The target is ribosomal-protein-alanine N-acetyltransferase from Cnuella takakiae.

Target sequence: MLYRKFTPFPDLSTERLTLRQLSEADQHEVLVLRSDNQVNKYLERAPAQSLEEAVSFIHMINANTGNGDAIYWGITITGSNKIIGAICLFNFSDKDNKCEIGYELGSPYQGKKIMMEAAQIVIAYGLRVIGLKRMDACTHKANEASVRLLEKLKFQKSAGCATTNEDFHLFSLVA

Starting minibinder sequence: MTEEEIRKRRLELLREAYREVKASPGFDPALFNRFKAIYRALRPEYPDSPEVREVMRKHLGIGQ

Modelled complex:
């Protein structure tokens, strides 16, 4: 059985990063992140267009975290309150002790190993605290940066993708 | 209605909601909340539906 009680919120820290819960105070940074065309390039979503949209998203993810259906960390550089990216665990299966992992990083912060560092501590949390035996990632075939990140994190490509879109790869990390 | 007919109708409703969310040009709180309400009502019957996982992936909207 997975431990999916995320109240109080489990802040995580690395050498240079703080991963924390989003609040309405983050609405401008969330809008910037979710409206960035480079971030959205390989995603099946339209860019966010308003602060109202960003606030609604923050409320939705916090409700999902409170229910144990997902957990969504905002990524900051420690000492800064500015959200520069996000990483989450979602689509939990108590039957198979698995979840999916998703992440995004603002364009100015890419190529600095920030997401590698954030993903390592989130994966550790998922395996050791939540009790996951498997984590899946579903990424666009052309997203070379994400594919390279997943390979460095020791995810292995699976034969199938659990999506109707054949342009995506399924990667899995088995504990 | 039989138990199977009720189950089929519930699945049809979820598939319709899935198609509406998938066709949406962006994040639509009202549409997403409606999809979640249908999903929650059916969750015990379809906890591992590929369609539901795809919609959650889209609406959490996190890049990989």
């Amino acid at each position: 059985m997975l431990y999916r009680k995320f109240t109080p919120f489990p802040d995580l820290s690395t050498e240079r990063l703080t991963l924390r819960q989003l609040s309405e105070a983050d609405q401008h940074e969330v809008l910037v992140l979710r409206s960035d065309n480079q971030v959205n390039k390989y995603l099946e979503r339209a860019p966010a267009q308003s602060l109202e949209e960003a606030v609604s998203f923050i409320h939705m993810i916090n409700a999902n975290t409170g229910n144990g259906d997902a957990i969504y960390w905002g990524i900051t550089i420690t000492g800064s309150n500015k959200i520069i990216g996000a990483i989450c665990l979602f689509n939990f299966s108590d039957k198979d002790n698995k979840c999916e992992i998703g992440y995004e990083l603002g364009s100015p912060y890419q190529g600095k190993k920030i997401m590698m560092e954030a993903a390592q501590i989130v994966i550790a949390y998922g395996l050791r605290v939540i009790g996951l035996k498997r984590m899946d990632a579903c990424t666009h075939k052309a997203n070379e940066a994400s594919v390279r990140l997943l390979e460095k994190l020791k995810f292995q490509k699976s034969a199938g993708c659990a999506t109707t879109n054949e342009d995506f790869h399924l990667f899995s990390l088995v504990a | 209605m039989t138990e199977e007919e009720i189950r089929k109708r519930r699945l049809e409703l979820l598939r319709e909601a899935y198609r509406e969310v998938k066709a949406s040009p962006g994040f639509d709180p009202a549409l997403f909340n409606r999809f979640k309400a249908i999903y929650r009502a059916l969750r015990p019957e379809y906890p591992d539906s590929p369609e539901v996982r795809e919609v959650m992936r889209k609406h959490l909207g996190i890049g990989q």

All structures and outcomes are computed rather than measured, with each effect judged by comparing predicted interfaces.

The first step, p.Lys8Arg, leaves computed binding about the same. It exchanges one positive side chain for another in binder helix 1. Neither version has a reliable placement on the target, and the starting design remains the incumbent, the best design so far.

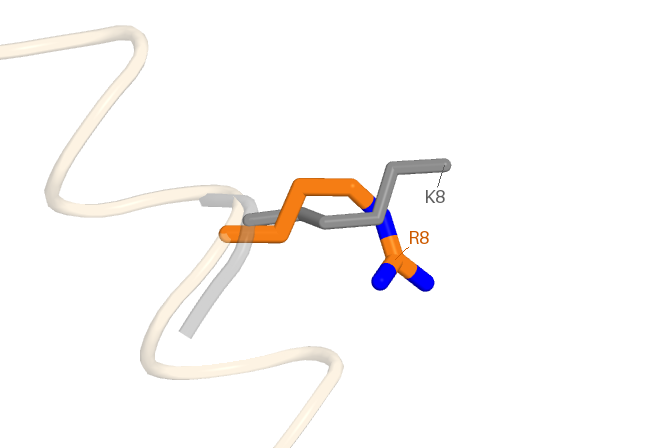
The p.Lys8Arg site is shown with the old binder laid onto the new pose, the old side chain gray and the new one orange; target residues, blue in close-ups, are too distant to appear here. Dashes in these pictures mark polar contacts in a single prediction; some don't hold up in repeat predictions, and the text doesn't count them.

With p.Arg43Ile, in helix 2, the modelled interface is essentially unchanged. Trading a positive charge for a branched hydrocarbon leaves the binder's position uncertain, and the edit is dropped.

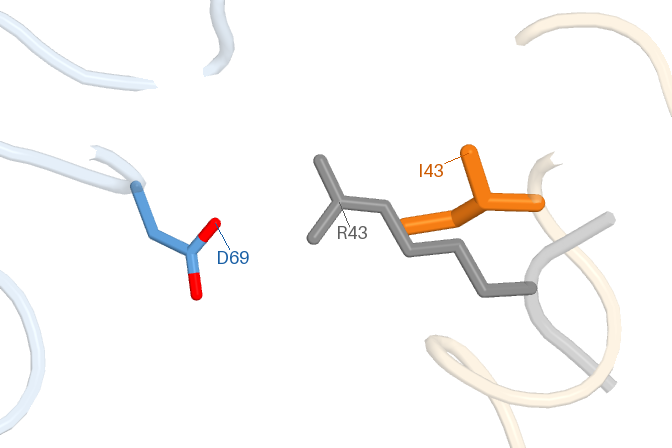
The p.Arg43Ile edit is shown beside target Asp69.

In helix 3, p.Arg53Ala makes no appreciable difference to the modelled interaction. A long, charged side chain shrinks to a methyl group, but there is still no dependable pose from which to read contacts. The binder keeps Arg53.

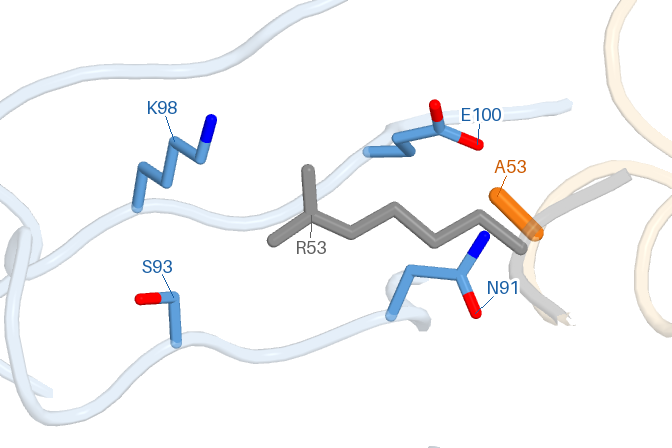
Target Asn91, Ser93, Lys98 and Glu100 appear around p.Arg53Ala.

Computed binding holds level after p.Arg43Lys. This helix 2 edit preserves the charge that isoleucine removes, yet it too leaves the docking unresolved, so the incumbent stands.

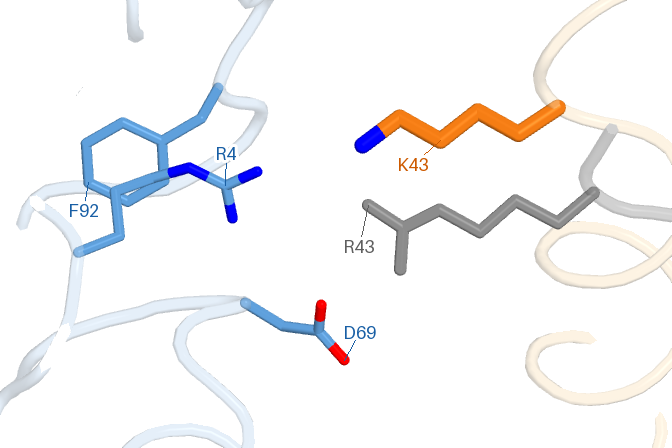
The p.Arg43Lys edit is drawn with target Arg4, Asp69 and Phe92.

The next step, p.Leu60Ile, leaves the modelled interaction about as strong as before. Moving the branch point of this hydrophobic helix 3 side chain does not settle the binder on the target, and leucine stays.

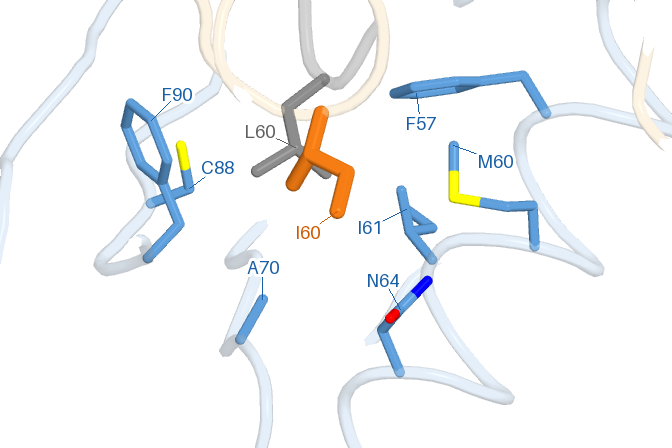
The view of p.Leu60Ile includes target Phe57, Met60, Ala70 and Phe90.

With p.Met56Tyr, the modelled interface improves. The binder now takes a credible pose, in which Tyr56 on helix 3 rests against target Phe90 and Asn91. A rigid aromatic ring plausibly offers this patch a better packing surface than flexible methionine does. The edit is carried forward.

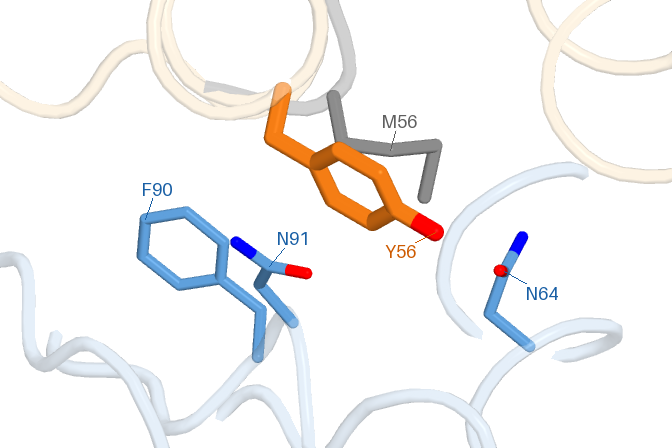
The p.Met56Tyr edit is shown with target Asn64, Phe90 and Asn91.

Computed binding goes up sharply with p.Phe32Asn, which joins the incumbent. Phe32 in helix 2 lies against target Met60, whereas the smaller, polar asparagine only grazes target Met60, Ala63 and Asn64. The pose shifts: binder Phe27 leaves target Phe57 for target His59 and gains a backbone hydrogen bond to target Ser56. Binder Lys36 moves its hydrogen bond from target Asn64 to the backbone of target Ala63, and binder Asp48 loses one to target Asn91. Since Asn32 itself touches so little, the benefit probably comes from the reseating that removal of the ring allows.

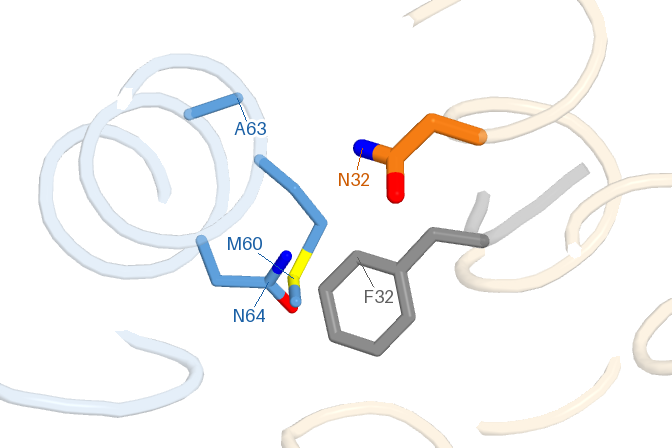
Target Met60, Ala63 and Asn64 accompany p.Phe32Asn, with the old binder laid onto the new pose.

The modelled interaction gets much weaker with p.Gly61Ala. In the binder's C-terminal loop, the Gly61 backbone hydrogen-bonds to target Arg34 and Arg45. Alanine loses both bonds and meets target Phe90 instead, while the pose shifts and binder Phe27 slides to target Glu52 and Glu53. The loop may need glycine's small size or backbone freedom to reach the arginines. Gly61 is retained.

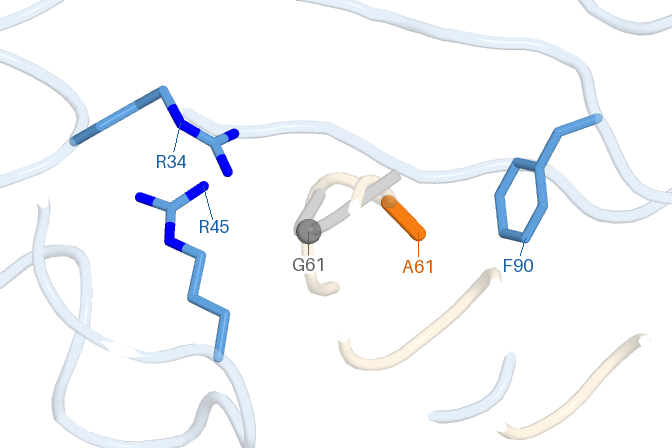
The p.Gly61Ala edit appears with target Arg34, Arg45 and Phe90.

After p.His59Ile, the modelled interface deteriorates markedly, and the edit is discarded. Both side chains pack from helix 3 against target Met60, but isoleucine cannot reproduce histidine's hydrogen bond to target Asn64. The binder also moves, taking its Phe27 away from target Ser56, His59 and Met60. That wider displacement may matter more than the single missing bond.

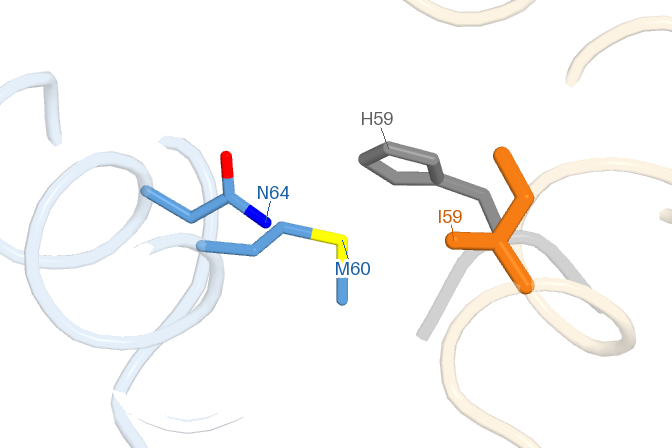
Target Met60 and Asn64 are drawn beside p.His59Ile.

The edit p.Phe27Ser has little effect on computed binding and is not kept. In the loop between helices 1 and 2, Phe27 packs against target Ser56, His59 and Met60, and its backbone bonds to that serine. Binder Ser27 merely brushes the first two, and the bond from binder Lys36 to target Ala63 also disappears. These contacts seem dispensable.

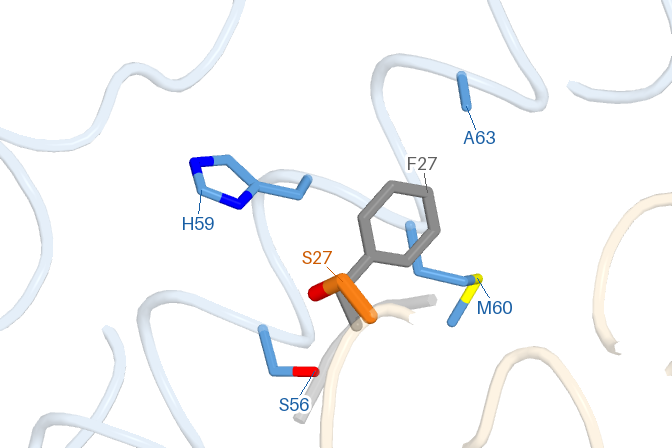
The p.Phe27Ser edit is shown with target Ser56, His59, Met60 and Ala63.

With p.Lys58Tyr, computed binding goes down steeply. Lys58 in helix 3 makes only glancing contact with target Glu44, while tyrosine packs against it. Elsewhere, binder Arg43 loses its packing with target Asn91 and its hydrogen bond to the backbone of target Phe92. Those losses, along with removal of a positive charge near an acidic residue, may outweigh the added contact. Lysine stays.

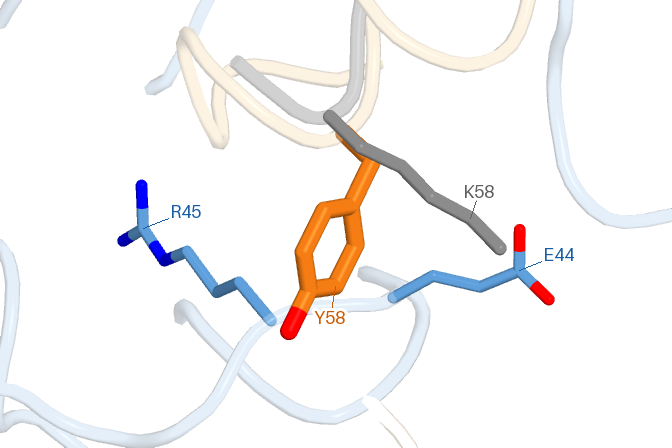
Target Glu44 and Arg45 appear next to p.Lys58Tyr.

At the binder's C-terminus, p.Gln64Glu makes the modelled interaction far weaker. Gln64 nestles against target Gly102, Tyr103, Cys138 and Thr139. It hydrogen-bonds to the target's Cys138 backbone and, through its own backbone, to target Tyr103, Thr139 and Asn143. Glutamate leaves this site and scarcely reaches target Tyr42. The site apparently suits a neutral amide better than a carboxylate, which cannot donate hydrogen bonds and is costly to remove from water. The incumbent stands.

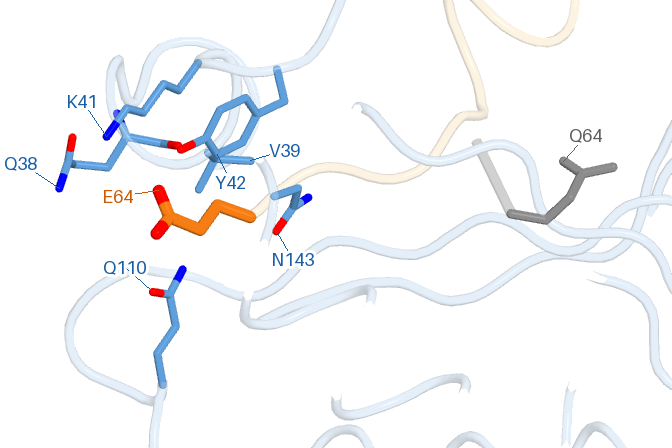
The p.Gln64Glu edit is drawn with target residues including Lys41, Tyr42 and Asn143, with the old binder laid onto the new pose.

The modelled interface is about as good with p.Phe27Ala as without it. Alanine retains only a light touch on target Ser56, and binder Lys36 again loses its bond to target Ala63. As with serine, this suggests that the loop can do without a large ring. The edit is not adopted.

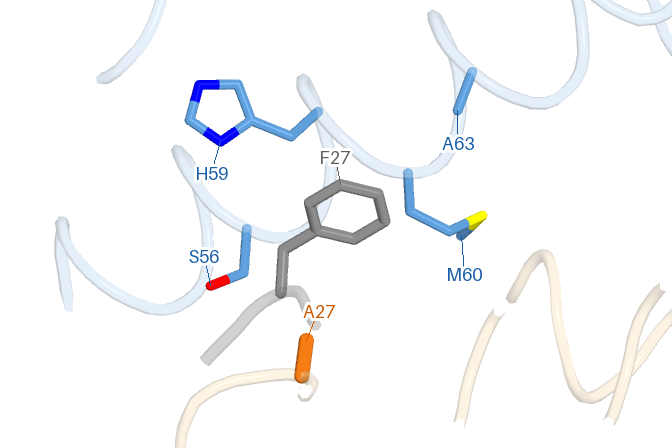
Target Ser56, His59, Met60 and Ala63 are shown around p.Phe27Ala.

The step p.Arg57Gln sends computed binding far down. From helix 3, Arg57 packs against target Phe90 and Cys138, forms a salt bridge with target Glu100 and hydrogen-bonds to the backbone of target Ala162. With the shorter, neutral glutamine, the binder can no longer be placed reliably. Arginine's combination of reach and charge appears to anchor the pose, and it is retained.

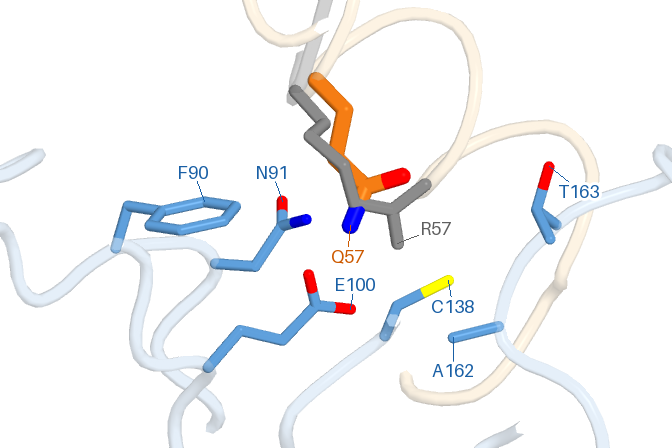
The p.Arg57Gln variant is laid onto the earlier design's pose, near target residues including Phe90, Glu100, Cys138 and Ala162.

With p.Leu60Val, the modelled interface deteriorates substantially. Leu60 reaches from the end of helix 3 to a hydrophobic patch of target Met60, Ala70 and Phe90. Valine loses that packing and makes only a backbone hydrogen bond to target Arg34, while the salt bridge from binder Asp48 to target Lys98 also breaks. One carbon smaller, valine is probably too short to fill the patch, and it is rejected.

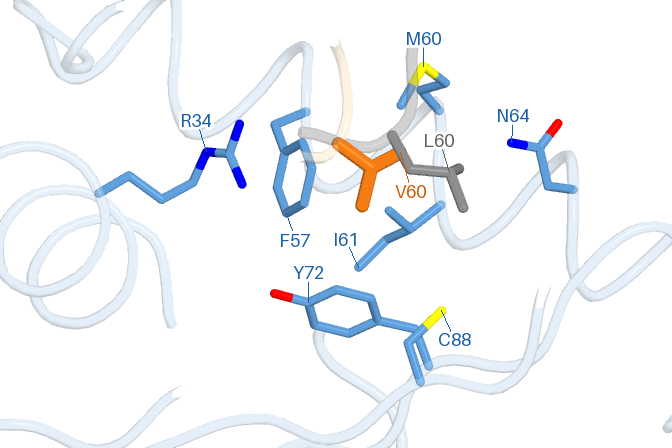
The view of p.Leu60Val includes target Arg34, Phe57, Met60 and Tyr72.

The modelled interaction gets stronger with p.Phe27Tyr, and this variant becomes the incumbent. Tyrosine keeps the loop's packing against target Ser56, His59 and Met60, as well as the backbone bond to that serine, but its hydroxyl has no evident target partner. Binder Lys36 and Gln64 lose their bonds to the backbones of target Ala63 and Cys138, respectively, and binder Glu54 comes near the like-charged target Glu44. The contacts do not explain the gain.

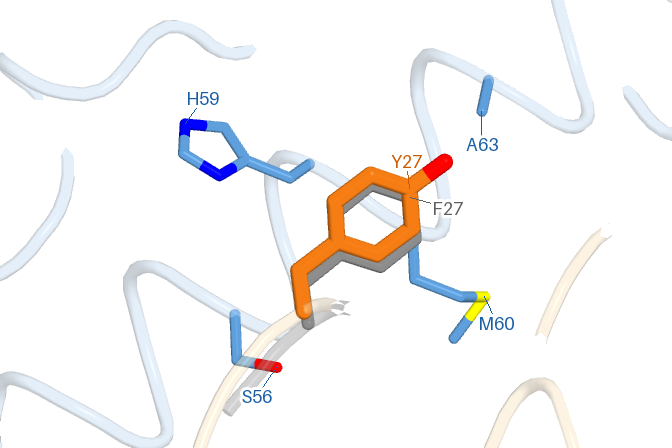
The p.Phe27Tyr edit appears with target Ser56, His59, Met60 and Ala63.

In helix 1, p.Tyr18Leu leaves computed binding roughly where it is. Neither residue makes a lasting contact with the target. Elsewhere, binder Asn32 and His59 gain hydrogen bonds to target Asn64, and the backbone of binder Leu60 gains one to target Arg34. The extra bonds bring no clear net benefit, and Tyr18 stays.

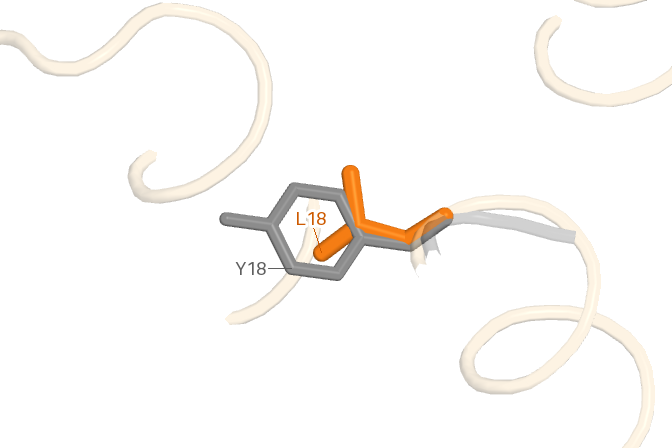
The p.Tyr18Leu site is shown with no target residue near enough to draw.

Applied to the incumbent that carries Tyr27, p.Gln64Glu makes the modelled interaction weaker. Here the terminal glutamine packs against target Tyr103 and Thr139, hydrogen-bonds to target Ser146 and uses its backbone to bond to target Thr139 and Asn143. Glutamate relocates to target Glu44 and Arg45, pairing its backbone with that of the former. Its departure in both backgrounds supports the inference that the original site disfavors a negative side chain. Glutamine is kept.

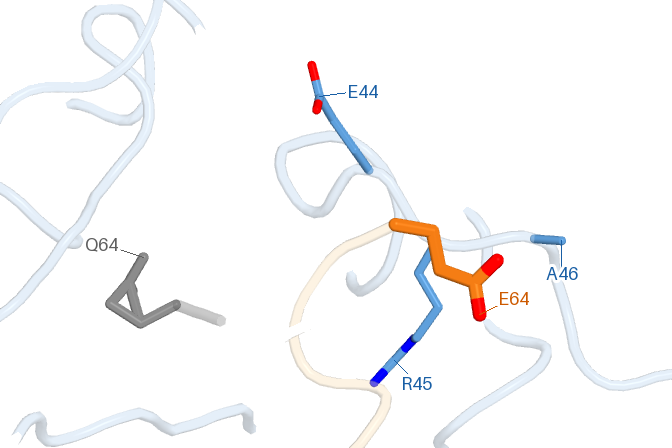
Target Glu44, Arg45 and Ala46 accompany p.Gln64Glu, with the old binder laid onto the new pose.

Computed binding goes down with p.Tyr56Trp. In the incumbent, Tyr56 on helix 3 packs against target Phe90 and Asn91 and hydrogen-bonds to target Asn64. Tryptophan extends the packing to target Asn64 and Asp69 but lacks that bond. Binder Arg40 also loses its bond to the backbone of target Asn67, although other contacts form. Tyrosine's size and hydroxyl seem to fit this partly polar patch better than the bulkier indole, and the edit is dropped.

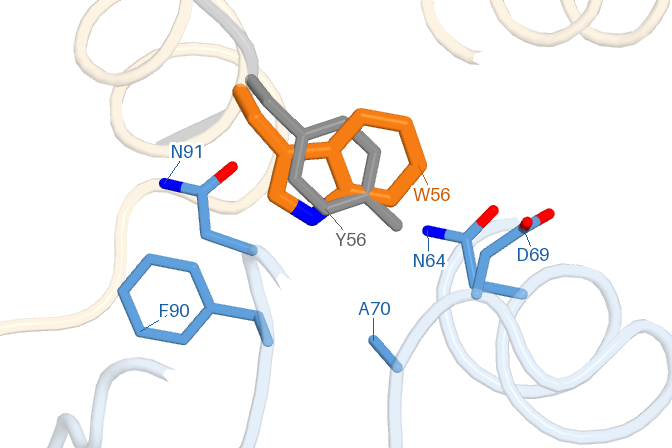
The p.Tyr56Trp edit is drawn with target Asn64, Asp69, Ala70, Phe90 and Asn91.

The best design overall combines p.Met56Tyr, p.Phe32Asn and p.Phe27Tyr. Its interface is confidently predicted, and its computed binding is far above that of the start.

Final sequence: MTEEEIRKRRLELLREAYREVKASPGYDPALNNRFKAIYRALRPEYPDSPEVREVYRKHLGIGQ

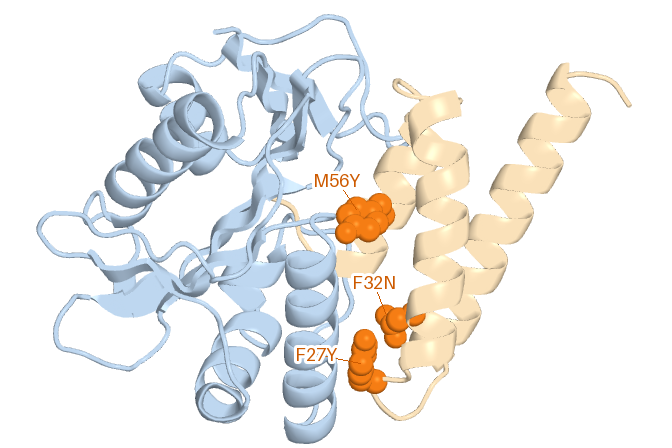
The whole final complex is shown with the target pale blue, the binder pale orange and the side chains that differ from the start as orange spheres.

The predictions favor a binder that engages this target mainly through helix 3 and the C-terminal loop. On the helix, they favor tyrosine at position 56 against target Phe90 and Asn91, a long, positive arginine at 57 for target Glu100, and leucine at 60 for target Met60 and Phe90. In the loop, they favor glycine at 61, its backbone facing target Arg34 and Arg45, and neutral glutamine at 64 beside target Tyr103 and Thr139.

Around this core, binder Arg53 forms salt bridges with target Glu100 and Asp136, binder Arg40 with target Asp69, and binder Asp48 with target Lys98, while binder Arg43 bonds to the target backbone at Asn91 and Phe92. The edits that change little at binder positions 43 and 53 precede a settled pose, so they do not show that these arginines are expendable. At binder position 32, small, polar asparagine is much preferred to phenylalanine. Position 27 tolerates small residues, although tyrosine does best of those tried.

The predictions argue against shortening binder Arg57 or Leu60, enlarging its Tyr56 or Gly61, replacing its Lys58 with tyrosine or its His59 with isoleucine, and ending the chain with an acidic side chain.